What a nanobody needs to bind 6-carboxy-5,6,7,8-tetrahydropterin synthase

The surface in play on this bacterial enzyme, 6-carboxy-5,6,7,8-tetrahydropterin synthase, has three parts: a long loop, the charged face of a helix, and the end of another helix that runs into a pair of prolines. Our binder is a nanobody, numbered sequentially rather than by an antibody scheme. Every structure and binding effect here is predicted by computer, not measured.

Target sequence: MLLLTKKTRFCCSHTLRKKEWNDQKNFEVFGQCSNLHGHNYILEVTVRGDINDESGMIINLNTVGKIVNEKIVNVIDHTNLNTDIPAFTDRVPTLENMVMVFWDWLEQALPPGTLAKLTLYETENNKIEYTKE

Starting nanobody: QVQLQESGGGLVQAGGSLRLSCAASAALSSFEWVGWYRQAPGKERAAAAAAINGGGHFAADSVKGRFTISRDNAKNTVYLQMNSLKPEDTAVYYCAALVVRGGATRYWGQGTQVTVSS

Co-folded model of the target and the binder:
């Protein structure tokens, strides 16, 4: 099975905290991540599909790149997730929640059946992978 | 703003065939992909088939080998050829297309009813 991956980058800031908790509890659970901070994220969007016999492609990677830019990068880049992005108003912007939100956004724009996996790095050493099976 | 208009739905007996049409108000080359979704009574809308501009095709397992998507660029029209129809293919069928400019927006038609009688 062929898997095709488009890699992209963006930066944003966030605070890991729950509105229902006071400052002490938020700091106990999230530590210093309960303070405003940011990351330079790397997002890998992996797709699959049948190969077009004439072009030899599953999908043009430029098309994948355009969709990712419109749905994620142009929306998220240089923003504060907690205050600027409605999906994170009542959802703690953890790596787990971010990747699931991005999956939903991309699944609505990528051709049906093509989205295979998302990999989101918040540092070069820390990543999350998400598939929906 | 893109408009999609489905036609060709109707009542057909099991084992029969039907061809749906989707007329677009823009050139088909402006879409990154075009496709057909369907919504059976009491169920969520689900993708049935799609064609990626310059890429491969998608068909859901339930329709693979029976449904074929095609395009007529001169008429800005997408087709869904449905063969060997079964009662479980009964649904409202929606045409969909994606335009990248302006936010990677997925446009929908109004839907056309397909009813397959046993």
């Amino acid at each position: 099975m062929l898997l095709l991956t488009k890699k992209t980058r963006f930066c944003c800031s966030h605070t890991l905290r729950k509105k229902e908790w006071n400052d002490q509890k938020n700091f106990e659970v999230f530590g210093q991540c309960s303070n405003l901070h940011g990351h330079n994220y790397i997002l890998e969007v992996t797709v699959r599909g049948d190969i077009n016999d004439e072009s030899g492609m599953i999908i043009n990677l430029n098309t994948v790149g355009k969709i990712v830019n419109e749905k994620i990068v142009n929306v998220i880049d240089h923003t504060n997730l907690n205050t600027d992005i409605p999906a994170f108003t009542d959802r703690v912007p953890t790596l787990e929640n971010m990747v699931m939100v991005f999956w939903d956004w991309l699944e609505q724009a990528l051709p049906p059946g093509t989205l295979a996996k998302l990999t989101l790095y918040e540092t070069e050493n820390n990543k999350i992978e998400y598939t929906k099976e | 703003q893109v408009q999609l208009q489905e036609s060709g739905g109707g009542l057909v007996q099991a084992g029969g065939s039907l061809r749906l049409s989707c007329a677009a108000s823009a050139a088909l080359s402006s879409f990154e992909w075009v496709g057909w979704y369907r919504q059976a009574p009491g169920k969520e809308r689900a993708a049935a088939a799609a064609a990626i501009n310059g890429g491969g095709h998608f068909a859901a397992d339930s329709v693979k080998g029976r449904f074929t998507i095609s395009r007529d660029n001169a008429k800005n029209t997408v087709y869904l050829q449905m063969n060997s129809l079964k009662p479980e293919d009964t649904a409202v069928y929606y045409c969909a297309a994606l335009v990248v400019r302006g936010g990677a927006t997925r446009y929908w038609g109004q839907g056309t009813q397909v009813t397959v009688s046993s």

At the start, the binder's CDR2 lies along the target loop from Asn52 to Ile59, while CDR3 reaches target Lys66 to Lys71 and Gln108 to Ala109. CDR1 touches target Thr63 and, along with framework residues, the Pro111 and Pro112 region. Each trial makes replacements in the baseline, the best design so far.

Trial 1. Q: What does A104Q do in CDR3? A: Predicted binding is reduced. Binder Ala104 rests against target Glu70 and Lys71, its backbone hydrogen-bonded to Lys71. Glutamine gives up that bond, but makes one to the target's Lys66 backbone and also reaches Ile67. The contacts alone do not explain the drop.

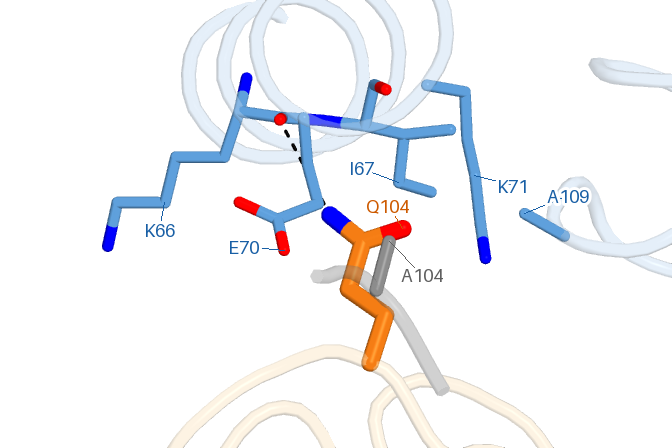
A104Q near target Lys66, Ile67, Glu70 and Lys71, with the old side chain gray, the new one orange and target residues blue. These views use one predicted model apiece and draw its polar contacts as dashes; the text goes by what most predictions agree on, which may be fewer bonds.

Trial 2. Q: How about I52M, L98F and G103D together? A: The variant is much less likely to bind, by the model, and has no reliable placement. In the baseline, binder Ile52 sits against target Ile59 and Pro111, and binder Leu98 against target Ile67 and Ala109. Binder Gly103 bonds through its backbone to target Glu70 and Lys71. Aspartate might repel that glutamate, but any of the replacements could be responsible.

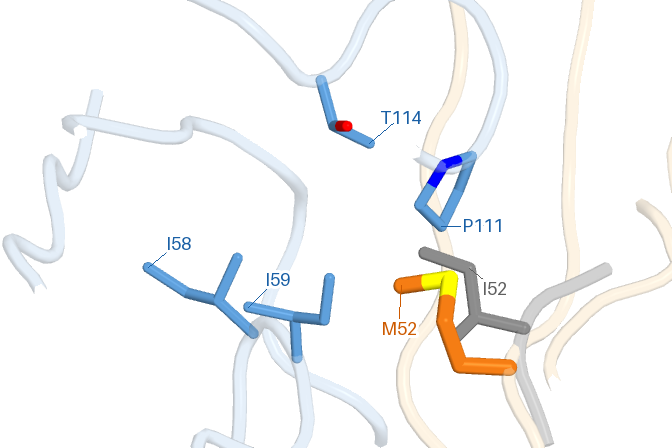
I52M beside target Ile58, Ile59, Pro111 and Thr114.

Trial 3. Q: What follows from G55R, G56R and R106G? A: Predicted binding falls sharply, and the model cannot settle on a complex. Binder Gly55 and Gly56 normally use their backbones to bond to target Asn52 and Ile58, a close approach that arginines may obstruct. R106G also removes a side chain that holds target Gln108.

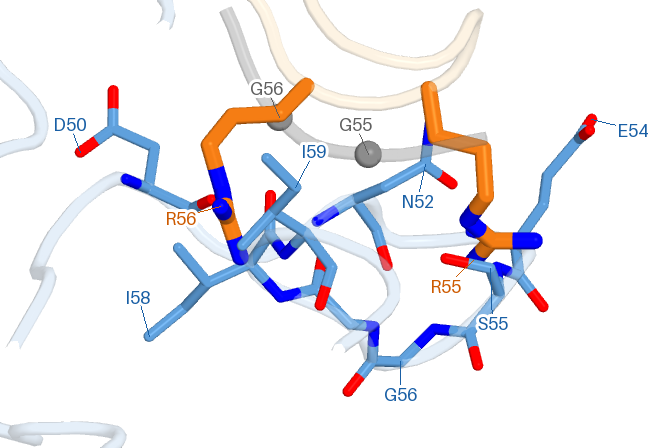
G55R and G56R, laid onto the earlier design's pose, near target Asp50, Asn52 and Ser55 to Ile59.

Trial 4. Q: What happens with F58Y, V100L and A104V? A: They are expected to enhance affinity, and the variant becomes the baseline. Binder Phe58 lies on target Pro112 and Gly113. Tyrosine, with its added hydroxyl, hydrogen-bonds to target Arg48 and the Gly113 backbone, and its ring trades Pro112 for Arg48 and Thr114. At binder position 100, the longer leucine extends contact from target Lys66 to Thr63 and Ile67. Binder Val104 stays against target Glu70 and Lys71, without alanine's backbone bond. The credit belongs to the set.

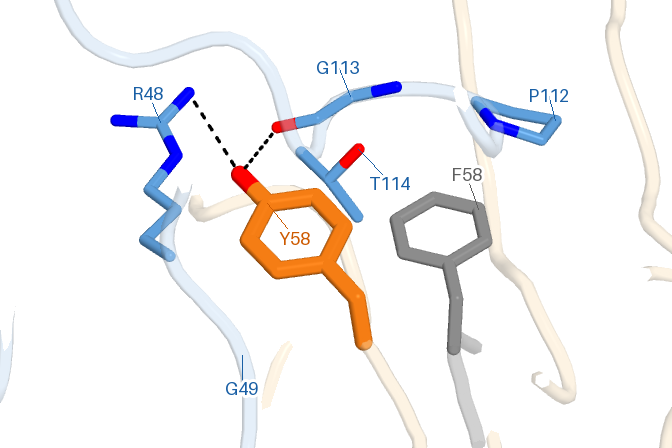
F58Y among target Arg48, Gly49, Pro112, Gly113 and Thr114.

Trial 5. Q: And Y58K, L98D and G103Y? A: Predicted binding is greatly reduced, with no trustworthy structure to inspect. Lysine would put a positive charge by target Arg48, and aspartate a negative one against nonpolar target Ile67 and Ala109. Either could be costly, as could a bulky ring at binder Gly103, which now only grazes target Glu70.

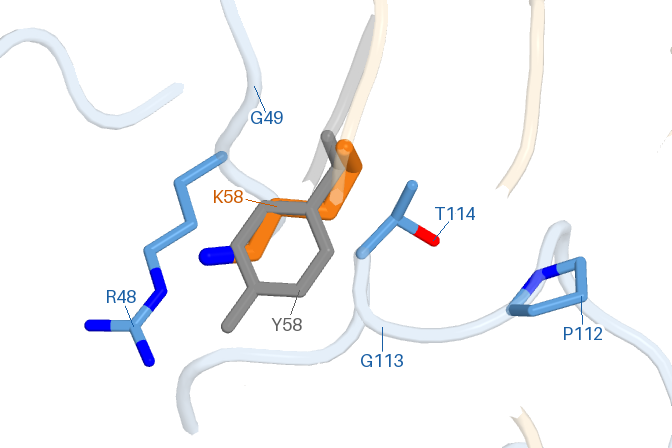
Y58K near target Arg48, Gly49 and Pro112 to Thr114.

Trial 6. Q: What do I52L, G56Q and L100F do? A: By the model, binding becomes far less likely, and the nanobody's position is uncertain. The replacements reshape the side chain on target Ile59 and Pro111, add one where binder Gly56 pairs with the target's Met57 and Ile58 backbone, and enlarge the one on target Thr63, Lys66 and Ile67. Crowding is plausible, though its source is unresolved.

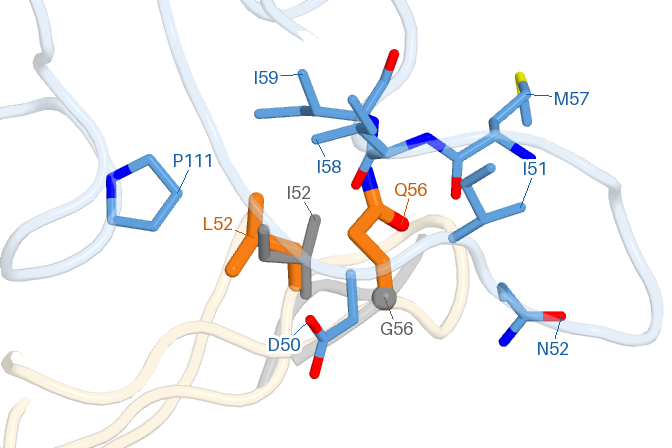
G56Q and I52L, laid onto the earlier design's pose, by target Asp50, Asn52, Met57, Ile58, Ile59 and Pro111.

Trial 7. Q: What about L98I alone? A: It is expected to reduce affinity substantially. Leucine reaches target Ile67 and Ala109, whereas isoleucine keeps no consistent contact, and binder Trp33 loses its packing on target Ala109 too. The two isomers branch at different carbons, so shape seems to matter here as well as hydrophobicity.

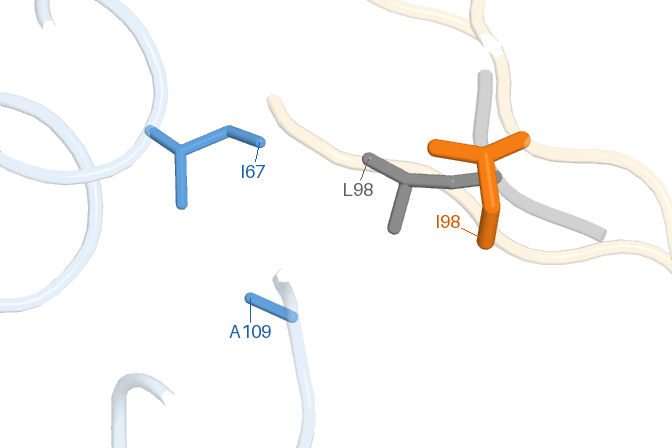
L98I beside target Ile67 and Ala109.

Trial 8. Q: How does L98W fare? A: Predicted binding is again far weaker, this time without a dependable pose. Tryptophan may be too large for the space by target Ile67 and Ala109. Taken with isoleucine, this suggests a site closely fitted to leucine.

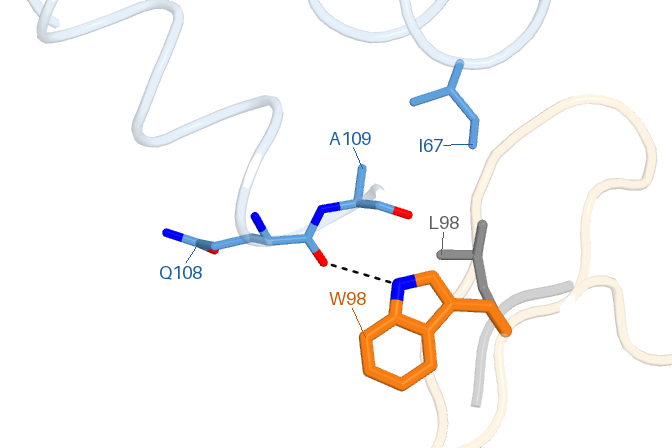
L98W near target Ile67, Gln108 and Ala109.

Trial 9. Q: What comes of A50P, G56R and L98F? A: The model finds binding much less likely and offers no firm arrangement. Binder Ala50 nestles against target Pro111 and Pro112, and proline could distort its strand. G56R and L98F each appeared in an earlier setback, but neither is tested alone.

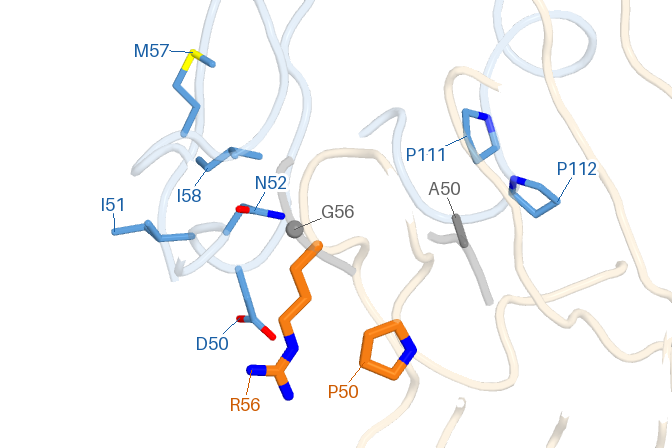
G56R and A50P near target Asp50, Asn52, Met57, Ile58, Pro111 and Pro112.

Trial 10. Q: What is the effect of W33A, I52Y and G55S? A: Predicted affinity drops steeply. Binder Trp33 covers target Ala109 through Pro112 and bonds to the Ala109 backbone, while alanine touches only Pro111. Binder Tyr52 leaves target Ile59, gaining Thr114 and a bond to the Pro112 backbone. Binder Ser55 just brushes target Asn52, where glycine made a hydrogen bond. Losing the broad indole ring is a likely contributor, though not an isolated one.

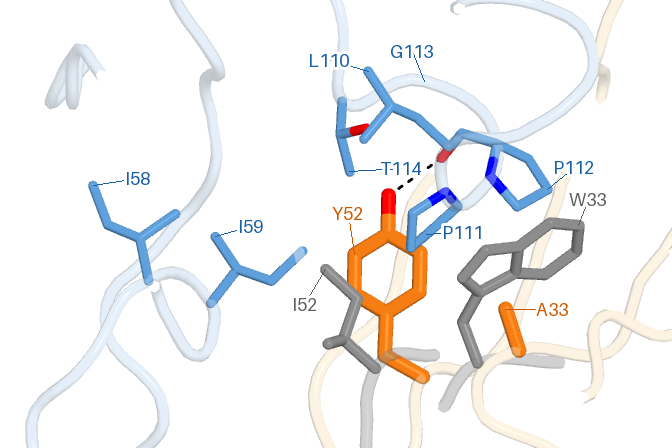
I52Y and W33A against target Ile58, Ile59 and Leu110 to Thr114.

Trial 11. Q: What does G54D do in CDR2? A: Predicted binding is improved, and this is the new baseline. Aspartate keeps the backbone hydrogen bond that glycine makes to target Ser55 and adds no contact, so the interface offers no clear reason for the gain.

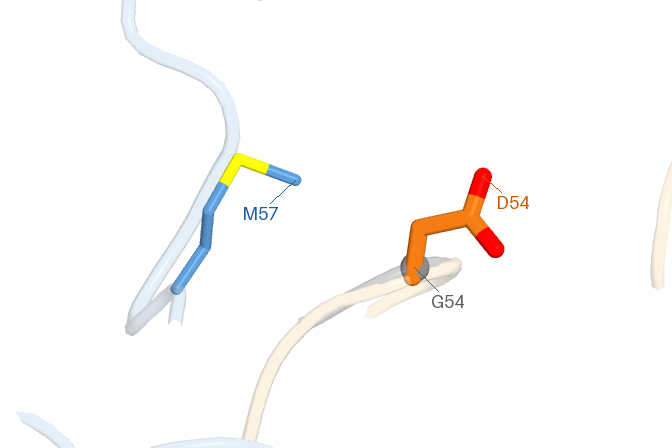
G54D beside target Met57.

Trial 12. Q: How do D54G, H57T and R106T compare? A: Predicted binding is about unchanged, so the baseline stays. Binder position 54 still bonds to target Ser55. Binder Thr57 keeps histidine's backbone pairing with target Asp50 and adds a side-chain bond to it. Binder Thr106 bonds to the target's Gln108 backbone, as arginine does, but loses the packing there. Gains and losses may be cancelling.

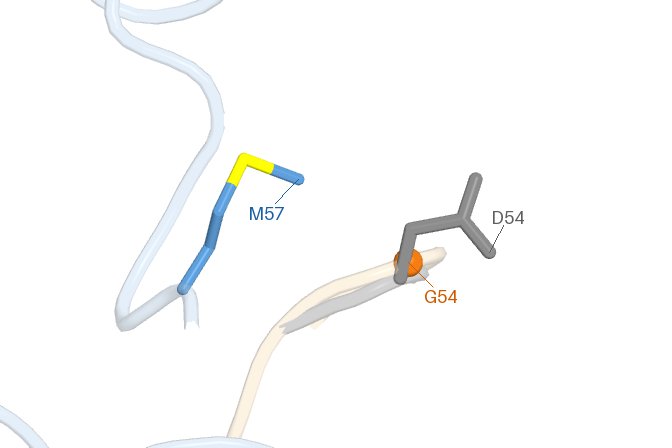
D54G beside target Met57.

Trial 13. Q: What happens with G56N? A: A large reduction in affinity is expected. Binder Gly56 pairs backbone to backbone with target Asp50, Met57 and Ile58. Asparagine reaches those same residues with its side chain instead, and the neighboring bonds from binder Asp54 to target Ser55 and binder His57 to target Asp50 disappear. A side chain here probably pries the backbones apart, which also fits the arginine and glutamine variants.

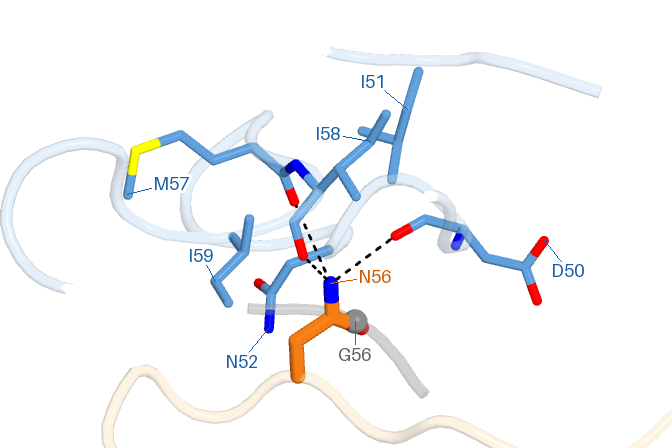
G56N among target Asp50, Ile51, Asn52, Met57, Ile58 and Ile59.

Trial 14. Q: What does H57T do by itself? A: The design is more likely to bind, by the model, and becomes the baseline. Threonine preserves the backbone pairing with target Asp50, and its hydroxyl adds a hydrogen bond to that residue. This seems to outweigh binder Tyr58 losing its bond to target Gly113. It also suggests that D54G and R106T together offset the benefit in trial 12.

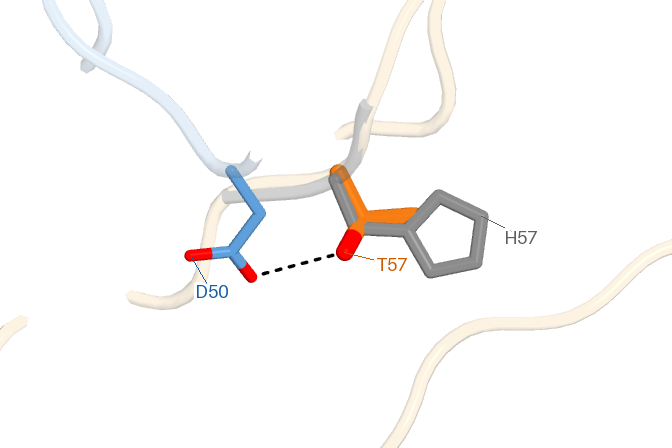
H57T next to target Asp50.

Trial 15. Q: How about G35V in CDR1? A: Predicted binding is much reduced. Binder Gly35 hardly meets target Pro112, and valine presses against it. Meanwhile binder Trp33 loses target Pro112 and Ala109, including its hydrogen bond. The added bulk appears to displace a more valuable contact.

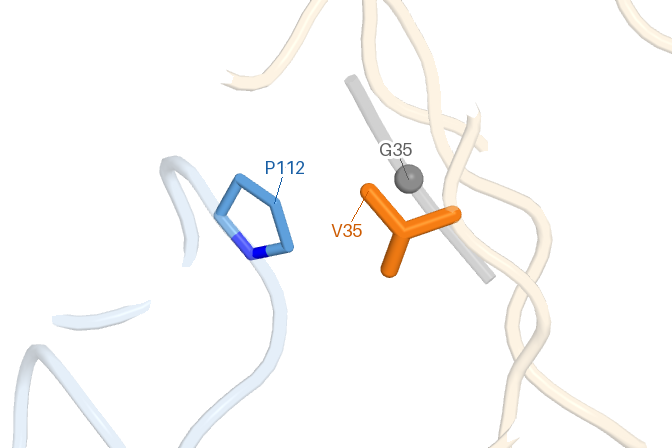
G35V next to target Pro112.

Trial 16. Q: What does E32G do? A: It is expected to reduce affinity markedly. Binder Glu32 lies against target Thr63 and hydrogen-bonds to it, while glycine makes no lasting contact. New CDR3 contacts with target Lys66 and Ile67 evidently do not compensate, and glycine may also loosen CDR1.

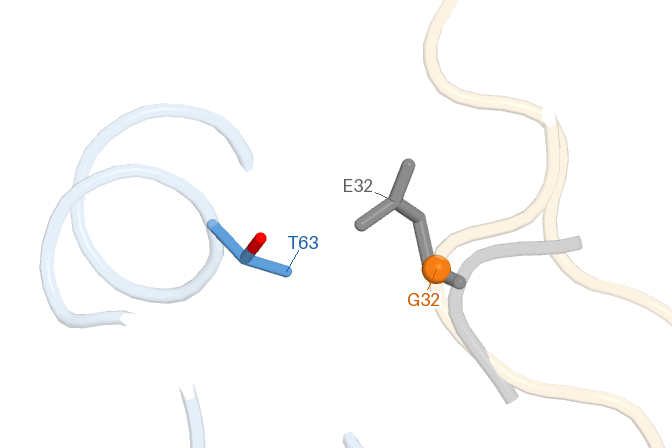
E32G next to target Thr63.

The best design is the baseline from trial 14, carrying G54D, H57T, F58Y, V100L and A104V. Its predicted binding is greatly improved over the start, and the model is confident in its interface.

Final nanobody: QVQLQESGGGLVQAGGSLRLSCAASAALSSFEWVGWYRQAPGKERAAAAAAINDGGTYAADSVKGRFTISRDNAKNTVYLQMNSLKPEDTAVYYCAALVLRGGVTRYWGQGTQVTVSS

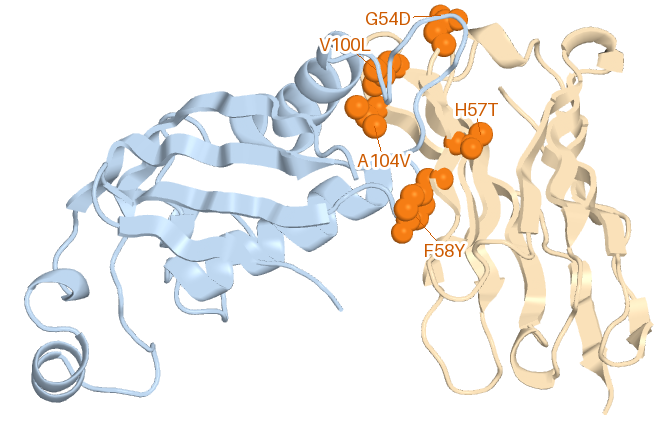
The final complex, with the target pale blue, the binder pale orange and side chains that differ from the start as orange spheres.

So what does this target want? Around its proline pair, the predictions favor a broad aromatic ring at binder Trp33, with room left at Gly35. They favor leucine specifically at binder position 98, against target Ile67 and Ala109, and binder Glu32 as a partner for target Thr63. Along the target's long loop, they favor close backbone pairing through binder Gly56, a hydroxyl at binder Thr57 for target Asp50, and aspartate at binder position 54, for reasons unclear. Binder Tyr58 by target Arg48, with nonpolar Leu100 and Val104 on the helix, is supported as a group. Binder Ala50, Ile52, Gly55 and Arg106 also make contacts, but are never changed alone.

The predictions argue against a side chain at binder position 56, bulk at 35, reshaping 98, stripping 32 and glutamine at 104. A new contact is a poor trade when it disturbs those already in place.